# Side-chain changes in a minibinder against the thioesterase YigI

Target, the medium/long-chain acyl-CoA thioesterase YigI from Gammaproteobacteria: MSEVDEFLPEIRQAVIDFMNRVPFNKLVGFTLTEITPDKVCLTLPMRPDLVGNFITGILHGGVISSMIDVAGGAMSLVGAFRNLEHLPLEERVLRLSKIGTIDLRIDYLRPGRGERFDVTATLLRAGNKVAVTRAEFFNDQGELCAVGTGTYLCG

Starting binder, 68 residues: SEDDIDYLMPGYFLLWLMLLFQILRTKSKKKKQELKERIERLIKKLRKKSKEAADALMDLYEKVMAKQ

The two are predicted to dock like this:
């Protein structure tokens, strides 16, 4: 059993608390609400500053893409922890510090209307060099507003 | 970039997390103590950059260790 599979549940709240201090996440206003070996969840309360189309009052597509990217990146990090645990600690830190987005494909399916939005990201593949994630972005009525596939450098 | 705030914060968290996993996994009392000293030094360095982040990581570290 991988150490992340065994111990992430015990320290889940520590990870959530720390991730919610990241300046970009605070700037946009979303928080991490769940991190497990299998998924990452973020939530975003709506506010006027997040409006993209000011005529219709809908959520900016860039906010959606940012949340999909962050959720996928966090999910890729969990996968990388699992895949790199056989390496010396210093080498693991070096490789994990190089995690970054390679590509992000997003399909915007419905206008972002709601008082709160949630994204869930899961790991489709954690290869030695590249991780692939899927994310689903919902409003507070359970409507699927966007889906994304992300690829991340992970080793 | 030359602005280290975001890079240093993710690096501190990553190292903190890896040290914590090693502490939870290790059965040797001597090795576990060495890892505990290392994580405490890391948090002390982080405090120079953000007292709030260091306090959060120390509090959560202590809660995890209390369950050992």
């Amino acid at each position: 059993m991988s150490e992340v599979d065994e111990f992430l549940p015990e320290i889940r709240q520590a990870v959530i608390d720390f991730m919610n201090r990241v300046p970009f996440n605070k700037l946009v206003g979303f928080t991490l609400t769940e991190i497990t070996p299998d998924k990452v969840c973020l939530t975003l309360p709506m506010r006027p500053d997040l409006v993209g189309n000011f005529i219709t009052g809908i959520l900016h597509g860039g906010v959606i893409s940012s949340m999909i990217d962050v959720a996928g990146g966090a999910m890729s990090l969990v996968g990388a922890f699992r895949n790199l645990e056989h390496l010396p600690l210093e080498e693991r830190v070096l490789r994990l510090s190089k995690i970054g987005t390679i590509d992000l494909r997003i399909d915007y399916l419905r206008p972002g209307r709601g008082e709160r939005f949630d994204v869930t990201a899961t790991l489709l593949r954690a290869g030695n060099k590249v991780a692939v994630t899927r994310a689903e972005f919902f409003n507070d009525q359970g409507e699927l507003c966007a889906v994304g596939t992300g690829t991340y450098l992970c080793g | 970039s030359e602005d280290d705030i975001d890079y240093l914060m993710p690096g501190y968290f990553l190292l903190w997390l890896m040290l914590l996993f090693q502490i939870l996994r290790t059965k040797s009392k001597k090795k576990k103590q060495e890892l505990k000293e290392r994580i405490e030094r890391l948090i002390k360095k982080l405090r120079k950059k953000s007292k709030e982040a260091a306090d959060a990581l120390m509090d959560l570290y202590e809660k995890v260790m209390a369950k050992q």

The site is mostly helical and hydrophobic. At the start, binder helix 1 lies against target residues including Ile11, Phe18, Phe81, Leu89 and Val93, while helix 3 meets the target's Ile11, Ala14, Asp17, Phe18 and Arg21. All structures and outcomes here are computed, and none has been tested experimentally. Each variant is made from and compared with the baseline, the best design so far.

1. Binder Phe21, in helix 1, touches target Glu3, Val4, Phe7, Ile11 and Phe81. What does Phe21→Glu do?

Result: The variant ranks better and becomes the baseline. Glu21 keeps only the Ile11 contact, and the interface shifts. Binder Tyr7, Pro10 and Leu17 reach target Leu94, Ser97 and Val15, respectively, while binder Leu17, Met18 and Leu24 leave target Phe81, Leu96 and Phe7. Removing the ring may allow a better overall fit.

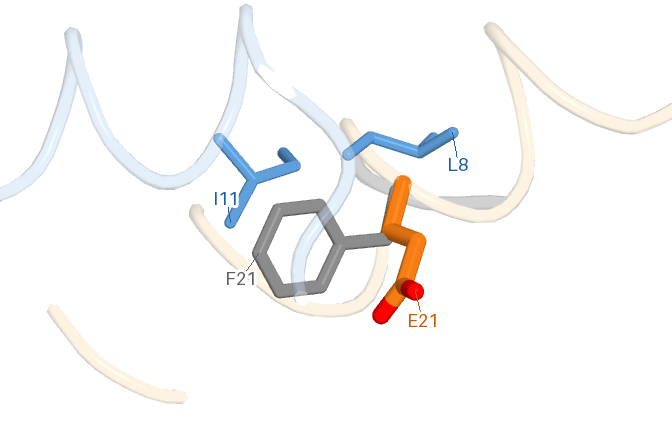
Phe21→Glu near target Leu8 and Ile11, with the old binder overlaid on the new pose, the old side chain gray, the new one orange and target residues blue. The close-ups each come from a single predicted structure, whose polar contacts are dashed; the description keeps to bonds found in a majority of the models.

2. Binder Leu24, in helix 1, now rests against target Leu8, Glu10 and Ile11. How does Leu24→Tyr fare?

Result: It comes out far behind in the prediction, with no reliable placement on the target. The larger, hydroxyl-bearing ring may not fit where leucine does.

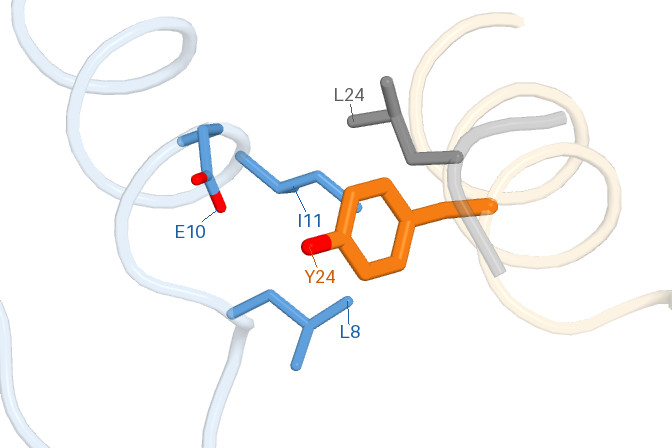
Leu24→Tyr beside target Leu8, Glu10 and Ile11.

3. In helix 1, binder Phe13 contacts target Val15 and Phe18. What follows from Phe13→Trp?

Result: Predicted affinity falls sharply. The arrangement of the complex becomes uncertain, possibly because tryptophan's double ring needs more room than this hydrophobic patch offers.

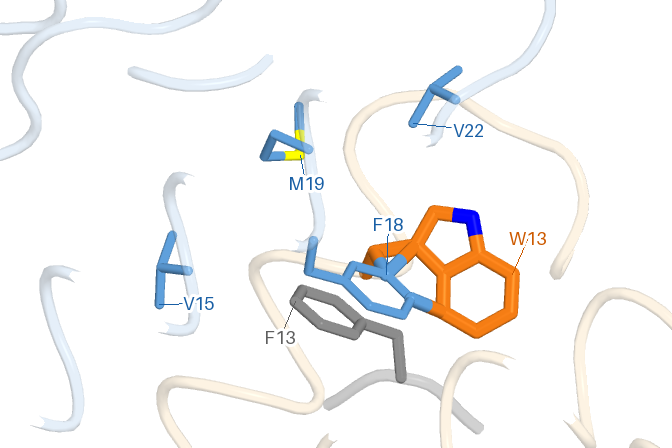
Phe13→Trp with target Val15, Phe18, Met19 and Val22.

4. Binder Ala56, in helix 3, only grazes target Arg21. What is the effect of Ala56→Ile?

Result: Predicted affinity rises greatly, and the mutation is kept. Ile56 sits against target Phe18 and Arg21, probably filling space that a methyl group leaves open. Binder Leu19 also gains target Leu89, while binder Ile5, Pro10 and Leu60 lose target Glu90, Ser97 and Arg21, respectively.

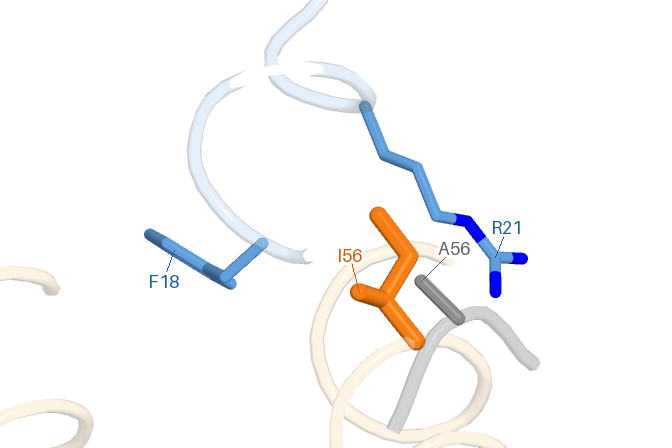
Ala56→Ile beside target Phe18 and Arg21.

5. The neighbouring binder residue, Leu57, also touches target Phe18. How does Leu57→Val compare?

Result: It ranks worse. Val57 still meets Phe18, but binder Met9 no longer does, suggesting that the shorter side chain leaves the target ring less well enclosed.

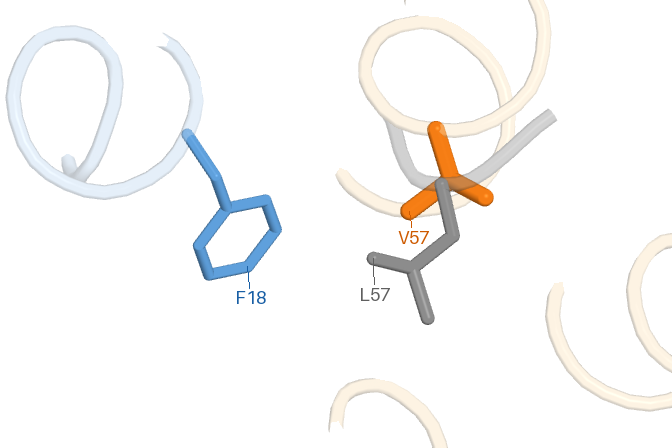
Leu57→Val next to target Phe18.

6. Binder Ile5 lies in a loop against target Leu94. Does Ile5→Val change the ranking?

Result: The ranking stays about level, so Ile5 remains. Val5 only brushes Leu94, which suggests that this contact contributes little.

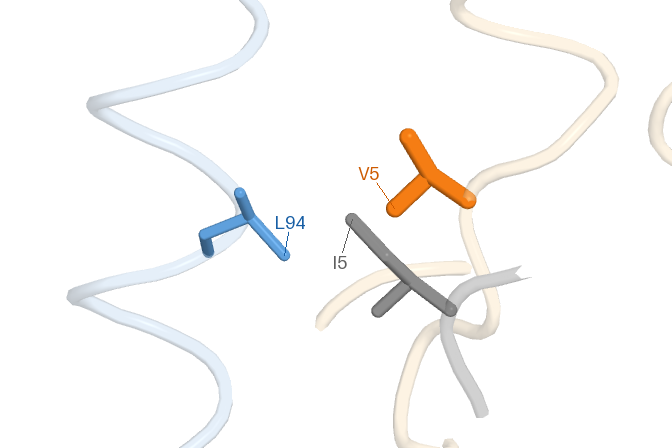
Ile5→Val near target Leu94, with the old binder overlaid on the new pose.

7. Binder Leu19, in helix 1, leans on target Leu89. What happens with Leu19→Met?

Result: Predicted affinity is essentially unchanged, and the baseline stands. Met19 makes no lasting contact with the target, so the leucine contact appears dispensable.

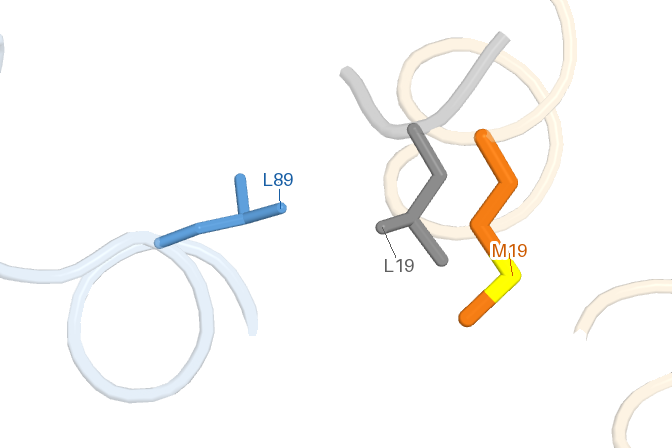
Leu19→Met near target Leu89.

8. Binder Glu2, in a loop, sits near target Glu90, another negative charge. What does Glu2→Asn do?

Result: It ranks about the same and is not kept. Asn2 removes the pairing of like charges and finds no stable partner. Repulsion at a chain end may be too weak to matter.

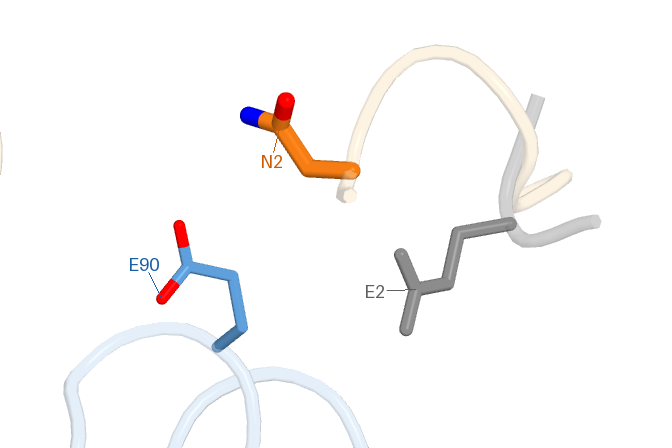
Glu2→Asn near target Glu90, with the old binder overlaid on the new pose.

9. Binder Arg25, in helix 1, lies against Leu8 in a target loop. How does Arg25→Ala fare?

Result: The mutation is predicted to diminish binding. Ala25 has no steady contact, and binder Met18, Leu19 and Leu24 lose target Arg92, Leu89 and Leu8, respectively. Trimming this far may loosen the seating of helix 1.

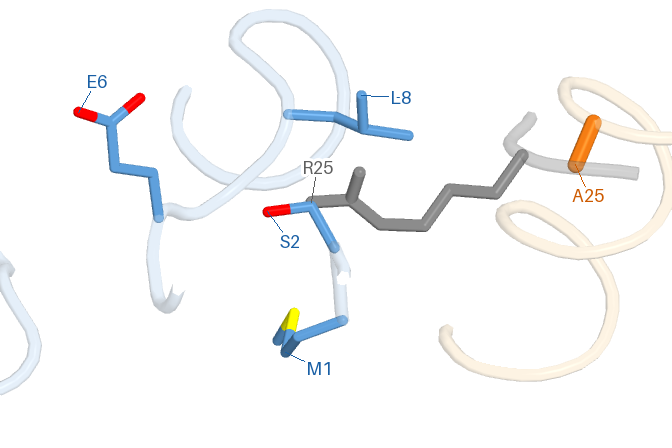
Arg25→Ala with target Met1, Ser2, Glu6 and Leu8.

10. Binder Leu24 still touches target Leu8, Glu10 and Ile11. Where does Leu24→Phe rank?

Result: It ranks worse. Phe24 retains Leu8 and Glu10 but loses Ile11. Since tyrosine also falls behind, a branched aliphatic side chain seems to suit this spot better than a flat ring.

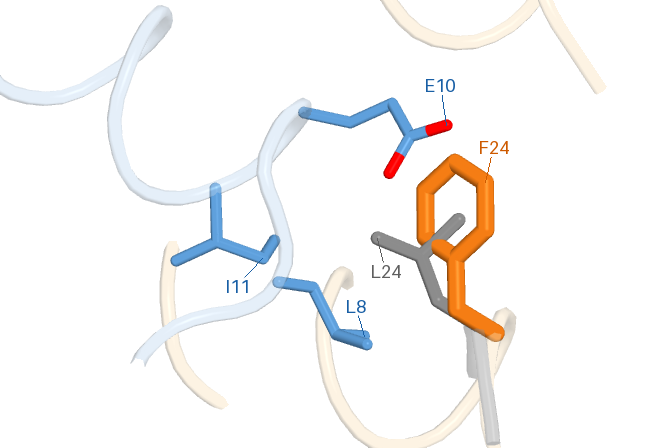
Leu24→Phe beside target Leu8, Glu10 and Ile11.

11. With binder Arg25 resting on target Leu8, what does Arg25→Thr do?

Result: It comes out about even, and arginine stays. Thr25 just skims Leu8, and binder Leu19 loses target Leu89. Unlike alanine, threonine preserves the contacts of binder Met18 and Leu24, which may be why it is tolerated.

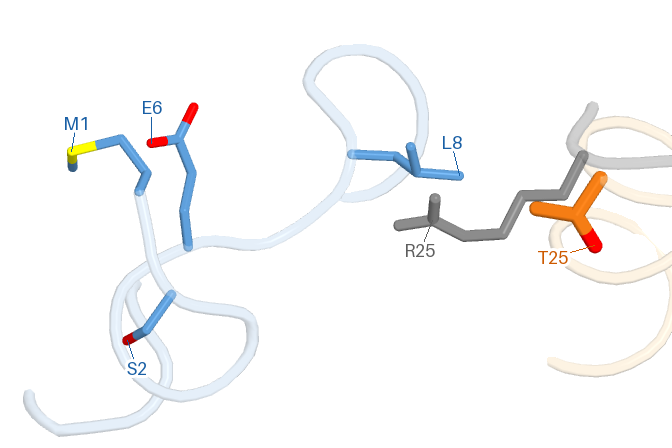
Arg25→Thr with target Met1, Ser2, Glu6 and Leu8.

12. At the same contact with target Leu8, what follows from the binder mutation Arg25→Tyr?

Result: Predicted affinity falls steeply. Tyr25 still touches Leu8, so the contacts do not explain the drop.

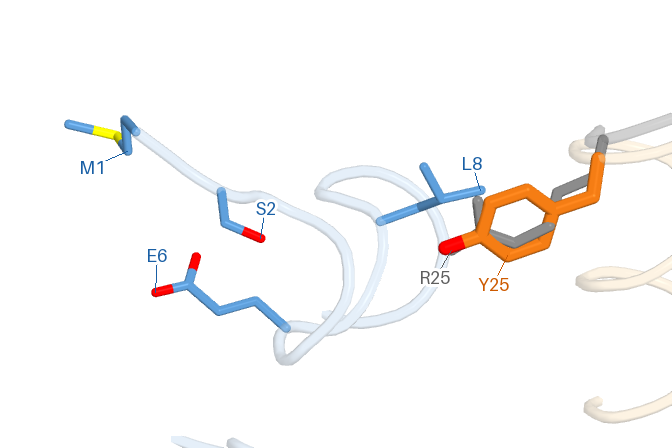
Arg25→Tyr with target Met1, Ser2, Glu6 and Leu8.

13. Binder Leu60, in helix 3, meets target Asp17 and Phe18. How does Leu60→Tyr compare?

Result: It ranks far worse, and the binder cannot be placed with confidence. A long, rigid ring may crowd the facing target helix.

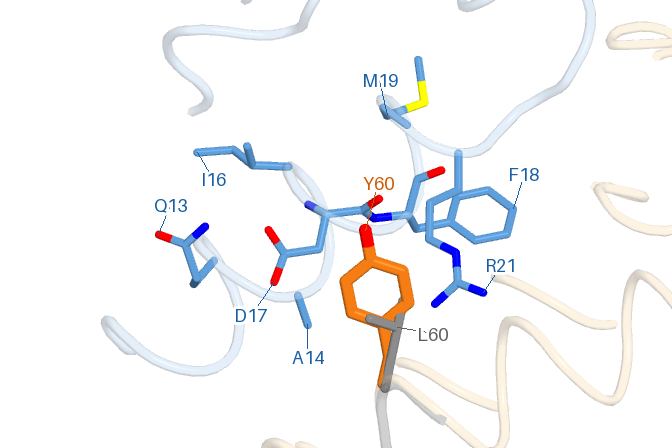
Leu60→Tyr overlaid on the earlier design's pose, with target residues including Ala14, Asp17, Phe18 and Arg21.

14. Binder Leu15, in helix 1, touches target Leu89 and Val93, while binder Leu60 touches target Asp17 and Phe18. What does Leu15→Lys + Leu60→Ile do?

Result: The pair is predicted to boost binding, and both mutations enter the baseline. Lys15 keeps Val93, but both it and binder Leu19 are out of contact with target Leu89. Ile60 holds Asp17 and Phe18 and adds target Ala14. Isoleucine may fit that helix more closely, and lysine may offer its carbon chain to Val93 while its charge stays solvated. Neither is tested alone, so the credit cannot be divided.

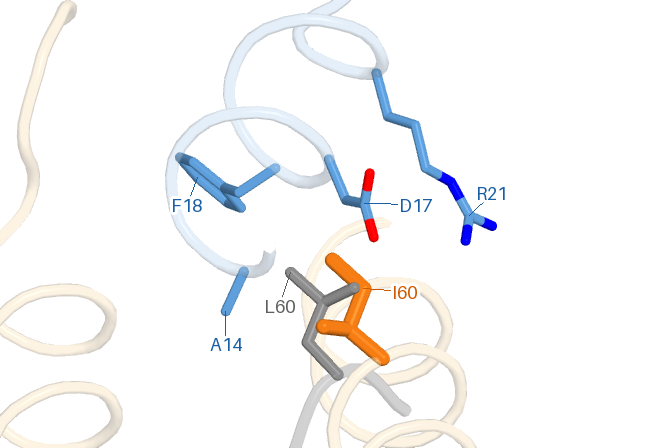
Leu60→Ile with target Ala14, Asp17, Phe18 and Arg21.

15. Binder Glu52, in helix 3, lightly touches target Pro23. What is the effect of Glu52→Leu?

Result: Predicted affinity holds about steady, so Glu52 stays. Leu52 does settle against Pro23, but this added hydrophobic contact apparently brings no net benefit.

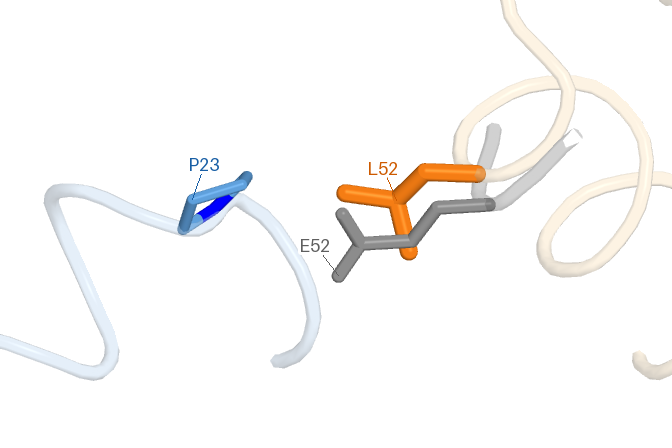
Glu52→Leu beside target Pro23.

16. Binder Arg25 still contacts target Leu8 in the baseline carrying Lys15 and Ile60. How does Arg25→Thr fare here?

Result: It again ranks about the same and is not adopted. Thr25 makes only glancing contact with Leu8, further suggesting that arginine's reach and charge are not essential.

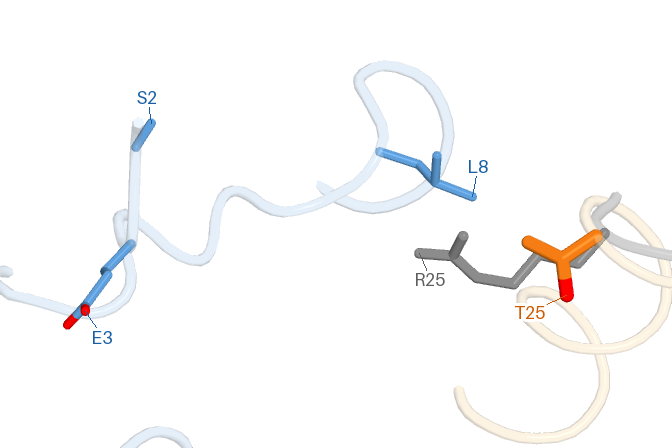
Arg25→Thr with target Ser2, Glu3 and Leu8.

The best design is variant 14, which carries Phe21→Glu + Ala56→Ile + Leu15→Lys + Leu60→Ile. It ranks far better than the start, and its interface is predicted with confidence.

Final sequence: SEDDIDYLMPGYFLKWLMLLEQILRTKSKKKKQELKERIERLIKKLRKKSKEAADILMDIYEKVMAKQ

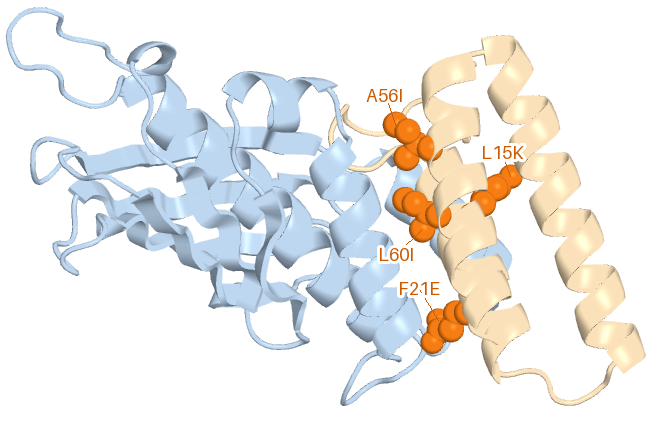
The whole final complex, with the target pale blue, the binder pale orange and side chains that differ from the start shown as orange spheres.

Against YigI, the predictions favor medium-sized aliphatic side chains on helix 3. Binder Ile56, Leu57 and Ile60 gather around target Phe18, with Ile56 giving the largest gain, and nearby binder Asp59 forms a salt bridge with target Arg21. On helix 1, they favor Phe13 against target Val15 and Phe18, Leu24 against target Leu8, Glu10 and Ile11, and glutamate over phenylalanine at position 21. Arginine or threonine serves at position 25, and Lys15 is accepted alongside Ile60. Binder Leu14, Trp16, Leu17, Met18 and Leu20 supply further hydrophobic contacts, though no variant tests them.

The predictions disfavor larger aromatic replacements at binder positions 13, 24, 25 and 60, as well as shortening Leu57 to valine or Arg25 to alanine. The mutations tried at binder positions 2, 5, 19 and 52 make little difference, so a close fit near target Ile11 and Phe18 appears to matter more than these other contacts.